Client: The target is the bacterial autoinducer 2 (AI-2) modifying protein LsrG: MLIVHCNVHTTPDGVGAFKAASLANAEASRLEPGVEVFELIQSDEDPTVFCLVEHYTDPADLEFHKTQKHYLVWREAVADLMAEPRRTVKYHRV

The starting minibinder is: QEVTISDLVRLYEFLKKKGYSREEIIEFLVAVIAQQFGGDEEEVEEYREELEEKIEYEELLERQ

The predicted pose of the binder on its target:
């Protein structure tokens, strides 16, 4: 089990568009055979702060995810909405 | 905070500049609309039509 947190800080005017693109990406990603969880969450303290919470059965399923059209579309759609580069952190279940 | 037509149009313009076709972009955006309305086909269709009308209007203005 690979767990990925994709932490994003949007521009103030990018909140709505980022949420829209990321919800579409999450819905499509949950249909991938190796994805157990794919959720967008937003900070209660700062509306510009989000995390995509992703659980993959195997590290290879993350690589497969990165080949999907919905991922590629998402990446290009949100590139200009981020105030700083996204920070992706990997975990394993203990 | 709900996704607005303006948010969807902004995403459309970004993806258009990246070379995606209108059909490819609308398909992606319909997934967003469907999630917001819980899969209600009538509401999804009405919202999709509004989005497409807004996109056509803005493209017409760009030609002037």
């Amino acid at each position: 089990m690979l767990i990925v947190h994709c932490n994003v800080h949007t521009t103030p005017d990018g909140v709505g568009a980022f949420k829209a693109a990321s919800l579409a990406n999450a819905e499509a990603s949950r249909l991938e055979p190796g994805v157990e969880v794919f959720e967008l969450i937003q900070s209660d303290e700062d509306p510009t702060v989000f995390c995509l919470v992703e659980h993959y059965t195997d590290p290879a399923d993350l690589e497969f995810h990165k080949t999907q059209k919905h991922y590629l579309v998402w990446r290009e759609a949100v590139a200009d909405l981020m105030a700083e580069p996204r920070r992706t952190v990997k975990y394993h279940r203990v | 905070q709900e996704v607005t037509i303006s948010d969807l149009v902004r995403l459309y313009e970004f993806l258009k500049k990246k070379g995606y076709s209108r059909e490819e972009i609308i398909e992606f955006l319909v997934a967003v609309i469907a999630q917001q309305f819980g899969g209600d086909e009538e509401e999804v269709e009405e919202y999709r039509e509004e989005l497409e009308e807004k996109i056509e209007y803005e493209e017409l203005l760009e030609r002037q």

Consultant: All structures here are modeled, so every effect on binding is a prediction, not a measurement.

Client: What does D7Y/Y20W do, in the binder's first helix and the following loop?

Consultant: It is predicted to bind worse. Neither version settles into a reliable position on the target, so contacts cannot say why. The starting design remains the incumbent.

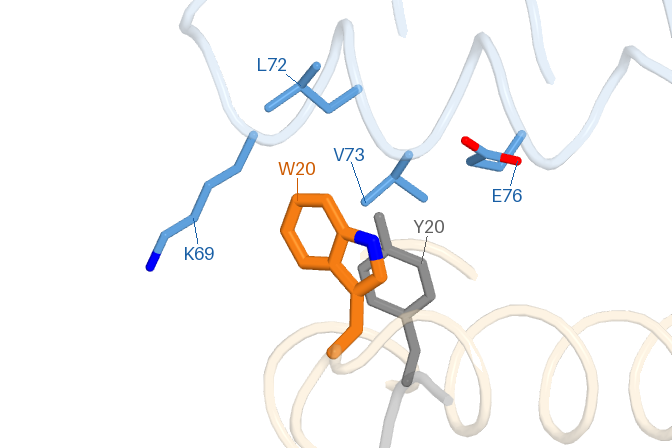
Y20W near target Lys69, Leu72, Val73 and Glu76, with the old side chain gray, the new one orange and target residues blue. Throughout, dashed lines are the polar contacts of just the one model drawn; the text follows the consensus of the predictions, so the two can differ.

Client: And A34R, in the second helix?

Consultant: The calculation is indifferent. Adding a long, positive side chain leaves the placement uncertain, and Ala34 stays.

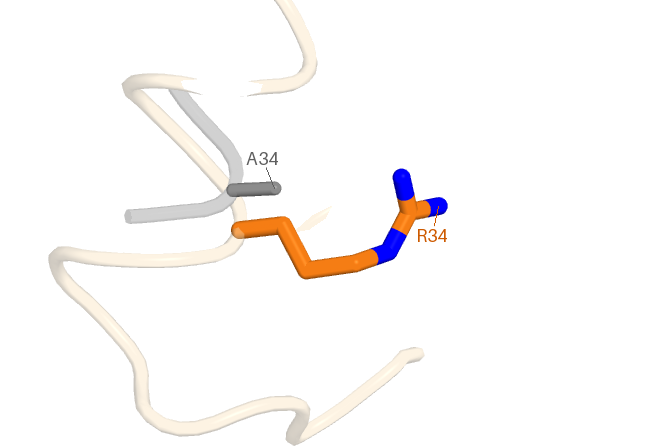
A34R, with no target residue near enough to draw.

Client: What about R10K/E24L, one replacement in each helix?

Consultant: The pair is disfavored by the calculation. It keeps one positive charge and removes a negative one, but without a dependable complex the result goes unexplained.

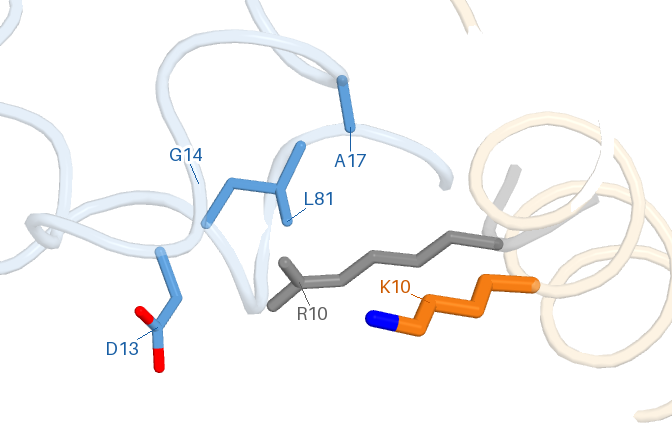
R10K near target Asp13, Gly14, Ala17 and Leu81.

Client: How does L11R fare?

Consultant: Predicted binding is worse. A hydrophobic side chain in the first helix becomes charged, and there are still no trustworthy contacts to interpret.

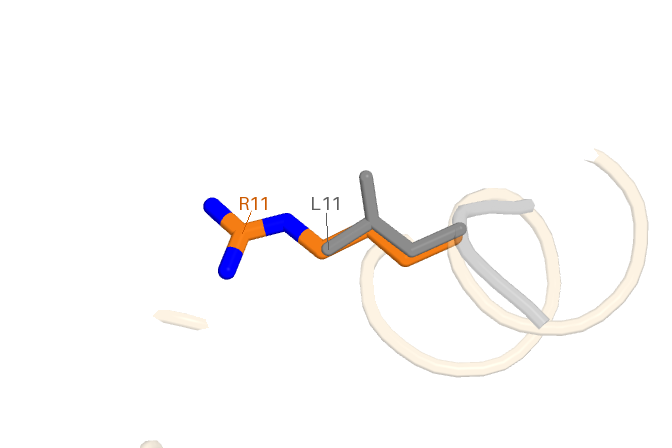
L11R, with the old binder overlaid on the new pose and no target residue near enough to draw.

Client: And V32A, in the second helix?

Consultant: This is favored by the calculation and becomes the incumbent. The binder now takes a well-defined position, with its Ala32 against target Ala20 and Ala24. A lone methyl group probably lets the helices approach more closely than branched valine does.

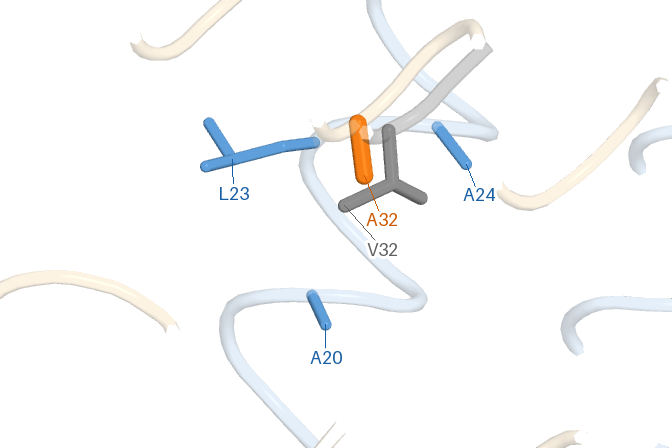
V32A near target Ala20, Leu23 and Ala24.

Client: What happens with A32L?

Consultant: It is predicted to bind much worse. The binder's placement becomes uncertain again, suggesting that leucine cannot fit where alanine meets target Ala20 and Ala24.

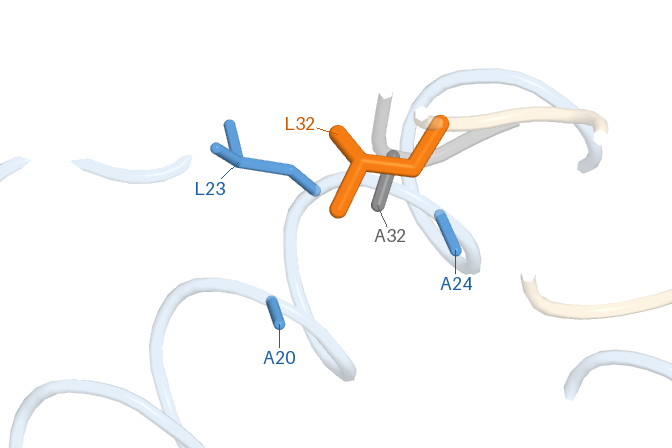
A32L near target Ala20, Leu23 and Ala24.

Client: And L11A/A32I?

Consultant: The calculation strongly disfavors it, and no reliable complex forms. The incumbent's Leu11 covers target Ala17, Ala20 and Ala21. Shrinking it may leave a gap while isoleucine crowds position 32, but the two effects cannot be separated.

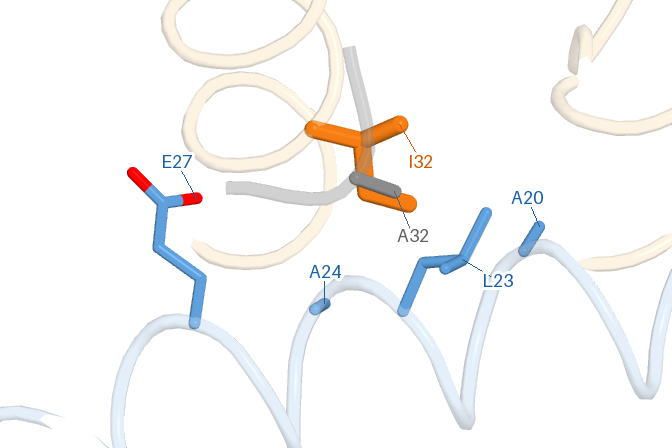
A32I near target Ala20, Leu23, Ala24 and Glu27.

Client: What about E24D/A32V?

Consultant: This is predicted to bind worse, with no dependable placement. Binder Glu24 forms a salt bridge with target Lys69, which shorter aspartate may struggle to reach. However, restoring the original Val32 could suffice to explain the loss.

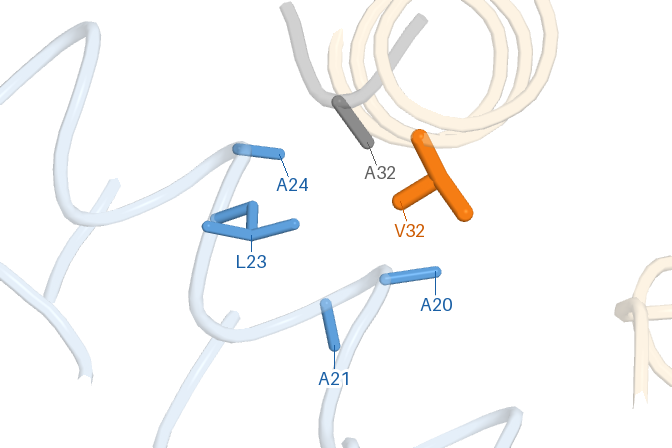
A32V near target Ala20, Ala21, Leu23 and Ala24.

Client: How does D7A/F28L do?

Consultant: It is heavily disfavored by the calculation, and the defined pose disappears. In the incumbent, Asp7 lies against target Gly16, and second-helix Phe28 spans target Ala21, Ala24, Val73 and Trp74. Leucine may underfill that hydrophobic patch, though either replacement could be responsible.

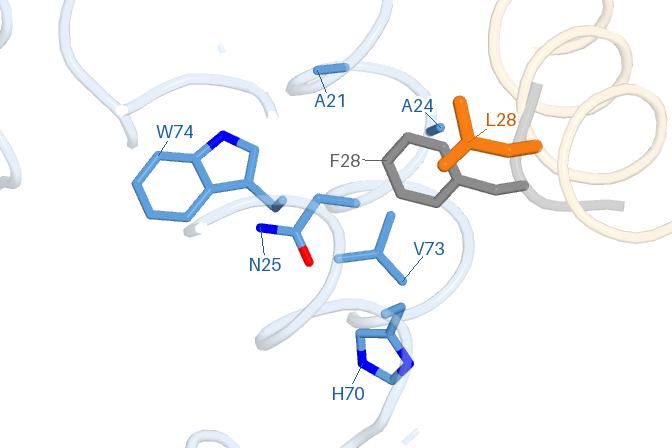
F28L near target Ala21, Ala24, Asn25, His70, Val73 and Trp74.

Client: And D7Q alone?

Consultant: Predicted binding is worse, and the placement again turns unreliable. Binder Asp7's short, acidic side chain may matter, but its contact with target Gly16 does not reveal why.

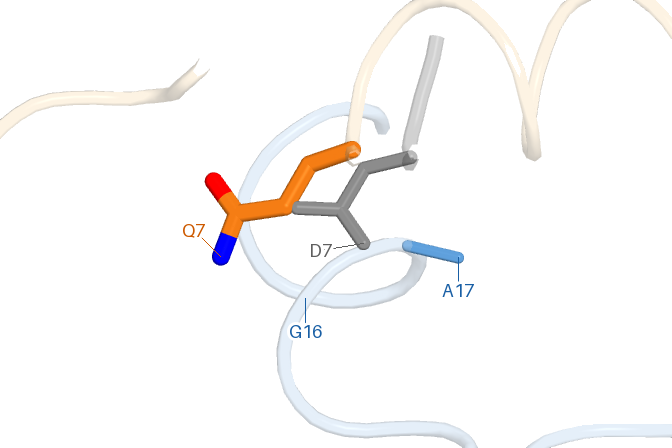
D7Q near target Gly16 and Ala17.

Client: What does R10Q/E24W bring?

Consultant: It is predicted to bind about equally well, so the incumbent stands. Binder Arg10's hydrogen bond to the target's Asp13 backbone goes, and Gln10 only grazes target Ala17 and Leu81. Binder Trp24 gives up the salt bridge but rests against target Lys69, His70 and Val73. With contacts also shifting elsewhere, added packing may offset lost polar interactions.

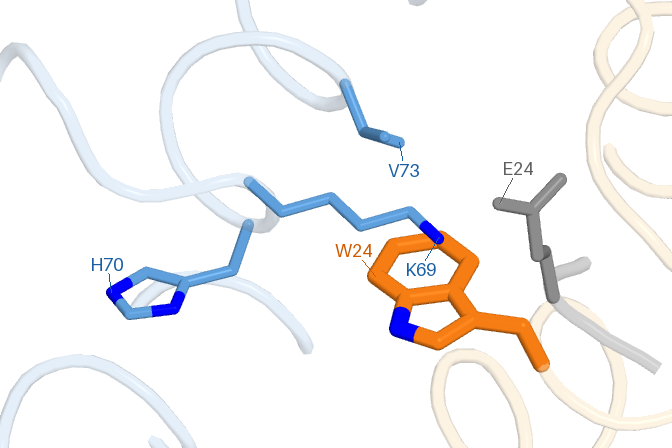
E24W near target Lys69, His70 and Val73.

Client: And Q35Y, in the second helix?

Consultant: It is predicted to bind much better and becomes the incumbent. Binder Gln35 touches target Leu23 and hydrogen-bonds to target Arg30. Tyrosine loses that bond but lies across target Leu23, Ala26 and Glu27, so a broad ring seems to suit this surface. Binder Lys18 also gains contact with target Glu76, and binder Ala32 shifts from target Ala20 to Leu23.

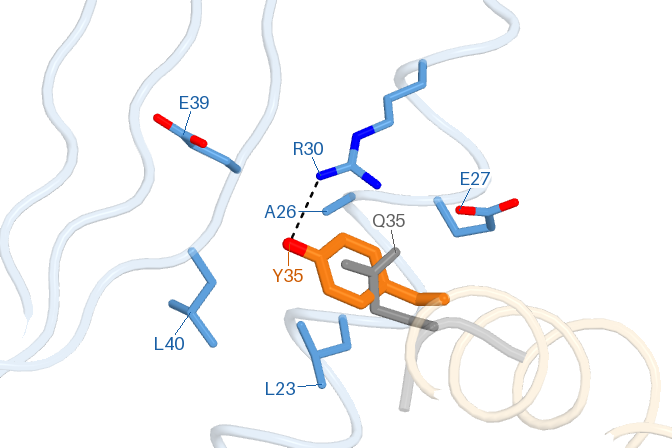
Q35Y near target Leu23, Ala26, Glu27, Arg30, Glu39 and Leu40.

Client: What about Y20R, in the loop?

Consultant: The calculation sees little difference, so Tyr20 stays. Both side chains touch target Val73, and arginine replaces tyrosine's hydrogen bond to target Glu76 with a salt bridge. Meanwhile, binder Glu24 loses its bridge to target Lys69, perhaps canceling any gain.

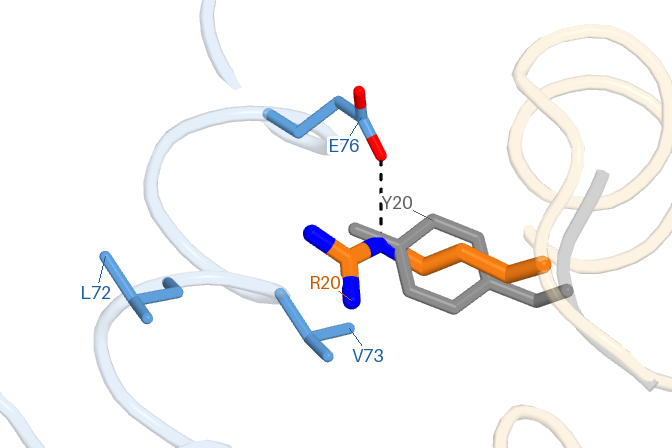
Y20R near target Leu72, Val73 and Glu76.

Client: And V3I/A31V?

Consultant: The pair is strongly disfavored by the calculation. Binder position 3, near the N-terminus, still touches target Lys19 and Ala20, and position 31 still meets target Ala24 and Glu27. Other contacts come and go without explaining so large a drop. Valine's branching near the backbone may suit the second helix poorly, but its effect is not isolated.

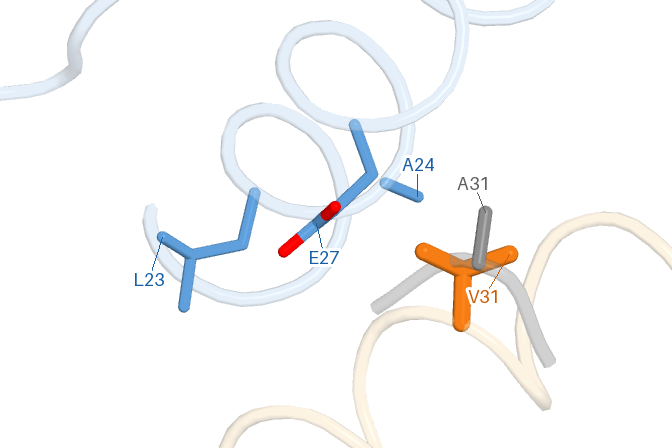
A31V near target Leu23, Ala24 and Glu27.

Client: How does A32Q fare?

Consultant: It is predicted to bind far worse, with no reliable pose. Binder Ala32 sits against target Leu23 and Ala24. Since polar glutamine fares as poorly as hydrophobic leucine, size is the likely problem.

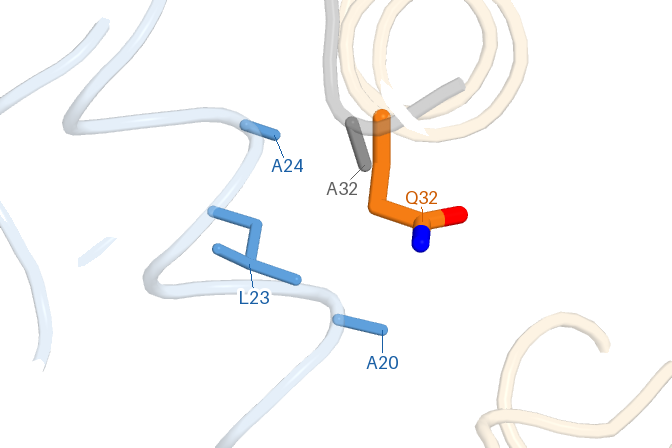
A32Q near target Ala20, Leu23 and Ala24.

Client: And F28H?

Consultant: The calculation disfavors it sharply. Histidine keeps contact with target Ala24 and Val73 but loses Ala21, His70 and Trp74, all of which binder Phe28 reaches. A smaller, more polar ring apparently fills this largely hydrophobic patch poorly.

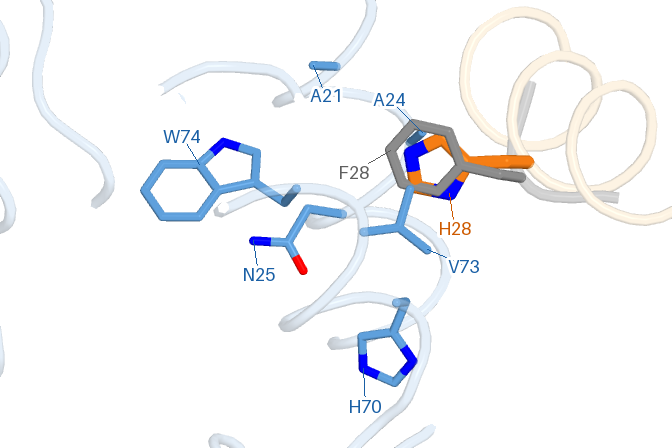
F28H near target Ala21, Ala24, Asn25, His70, Val73 and Trp74.

Client: What does A34R do on the present incumbent?

Consultant: Now it is favored by the calculation, and it is carried forward. Like alanine, binder Arg34 touches target Glu27, while binder Asp7 gains contact with target Ala17. Opposite charges may help, although no salt bridge appears at position 34. The earlier neutral result suggests that this replacement needs an established interface.

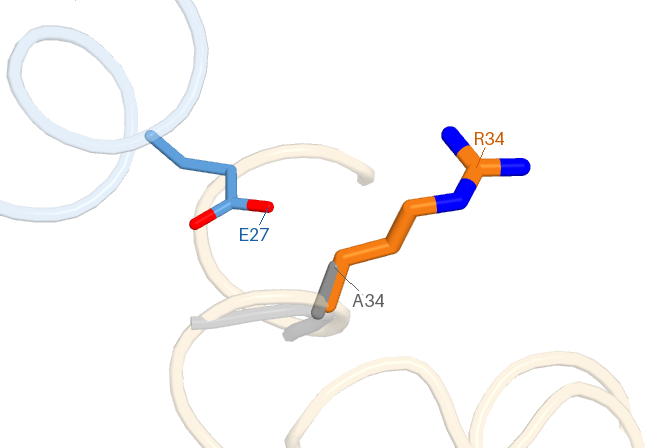
A34R near target Glu27.

Client: And F14I/A31L?

Consultant: The pair is predicted to bind better and is kept. In the binder's first helix, Phe14 touches target Glu76 and Ala77, whereas Ile14 meets the nonpolar Ala77 and Leu81. Binder Leu31 adds target Ala28 to its Ala24 and Glu27 contacts. Elsewhere, binder Glu2 gains a salt bridge to target Lys19, and binder Tyr20 loses its hydrogen bond to target Glu76. Better hydrophobic fit is plausible, but neither replacement can take sole credit.

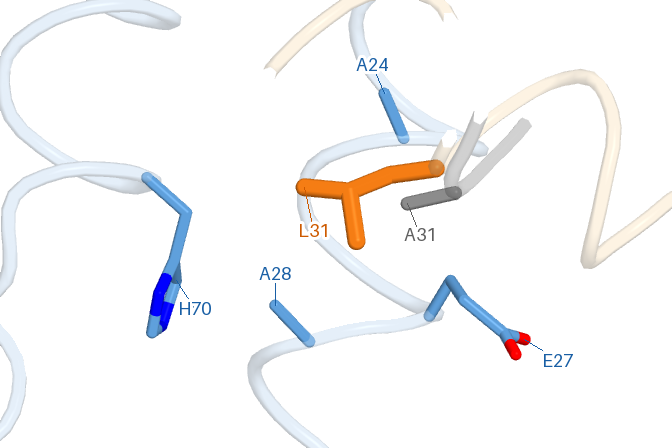
A31L near target Ala24, Glu27, Ala28 and His70.

Client: Which design comes out best?

Consultant: That last one, carrying F14I/A31L/V32A/A34R/Q35Y. It has a confidently modeled interface and is predicted to bind far better than the start: QEVTISDLVRLYEILKKKGYSREEIIEFLVLAIRYQFGGDEEEVEEYREELEEKIEYEELLERQ

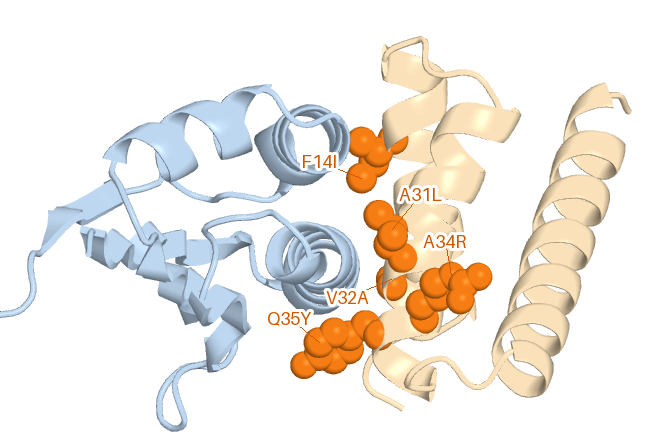
The final complex, with the target pale blue, the binder pale orange and side chains that differ from the start as orange spheres.

Client: So what does this target want from a binder?

Consultant: The predictions favor two helices fitted closely to the target's alanine-rich helical surface. The clearest preferences are a tiny alanine at binder position 32 against target Ala24, phenylalanine at 28 reaching target Ala21, Val73 and Trp74, and tyrosine at 35 over target Leu23. Binder Leu11, Ile14, Leu15 and Leu31 extend the hydrophobic contact, though their individual contributions are unresolved.

Around this core, the predictions favor Asp7 and Arg34 on the binder. Salt bridges join binder Glu2 to target Lys19, binder Arg10 to target Asp13, binder Lys18 to target Glu76, and binder Glu24 and Glu27 to target Lys69. Some edge positions seem tolerant, since Y20R and R10Q/E24W change little.

The predictions argue against anything larger than alanine at binder position 32, a smaller or more polar side chain at 28, glutamine at 7, and the V3I/A31V combination.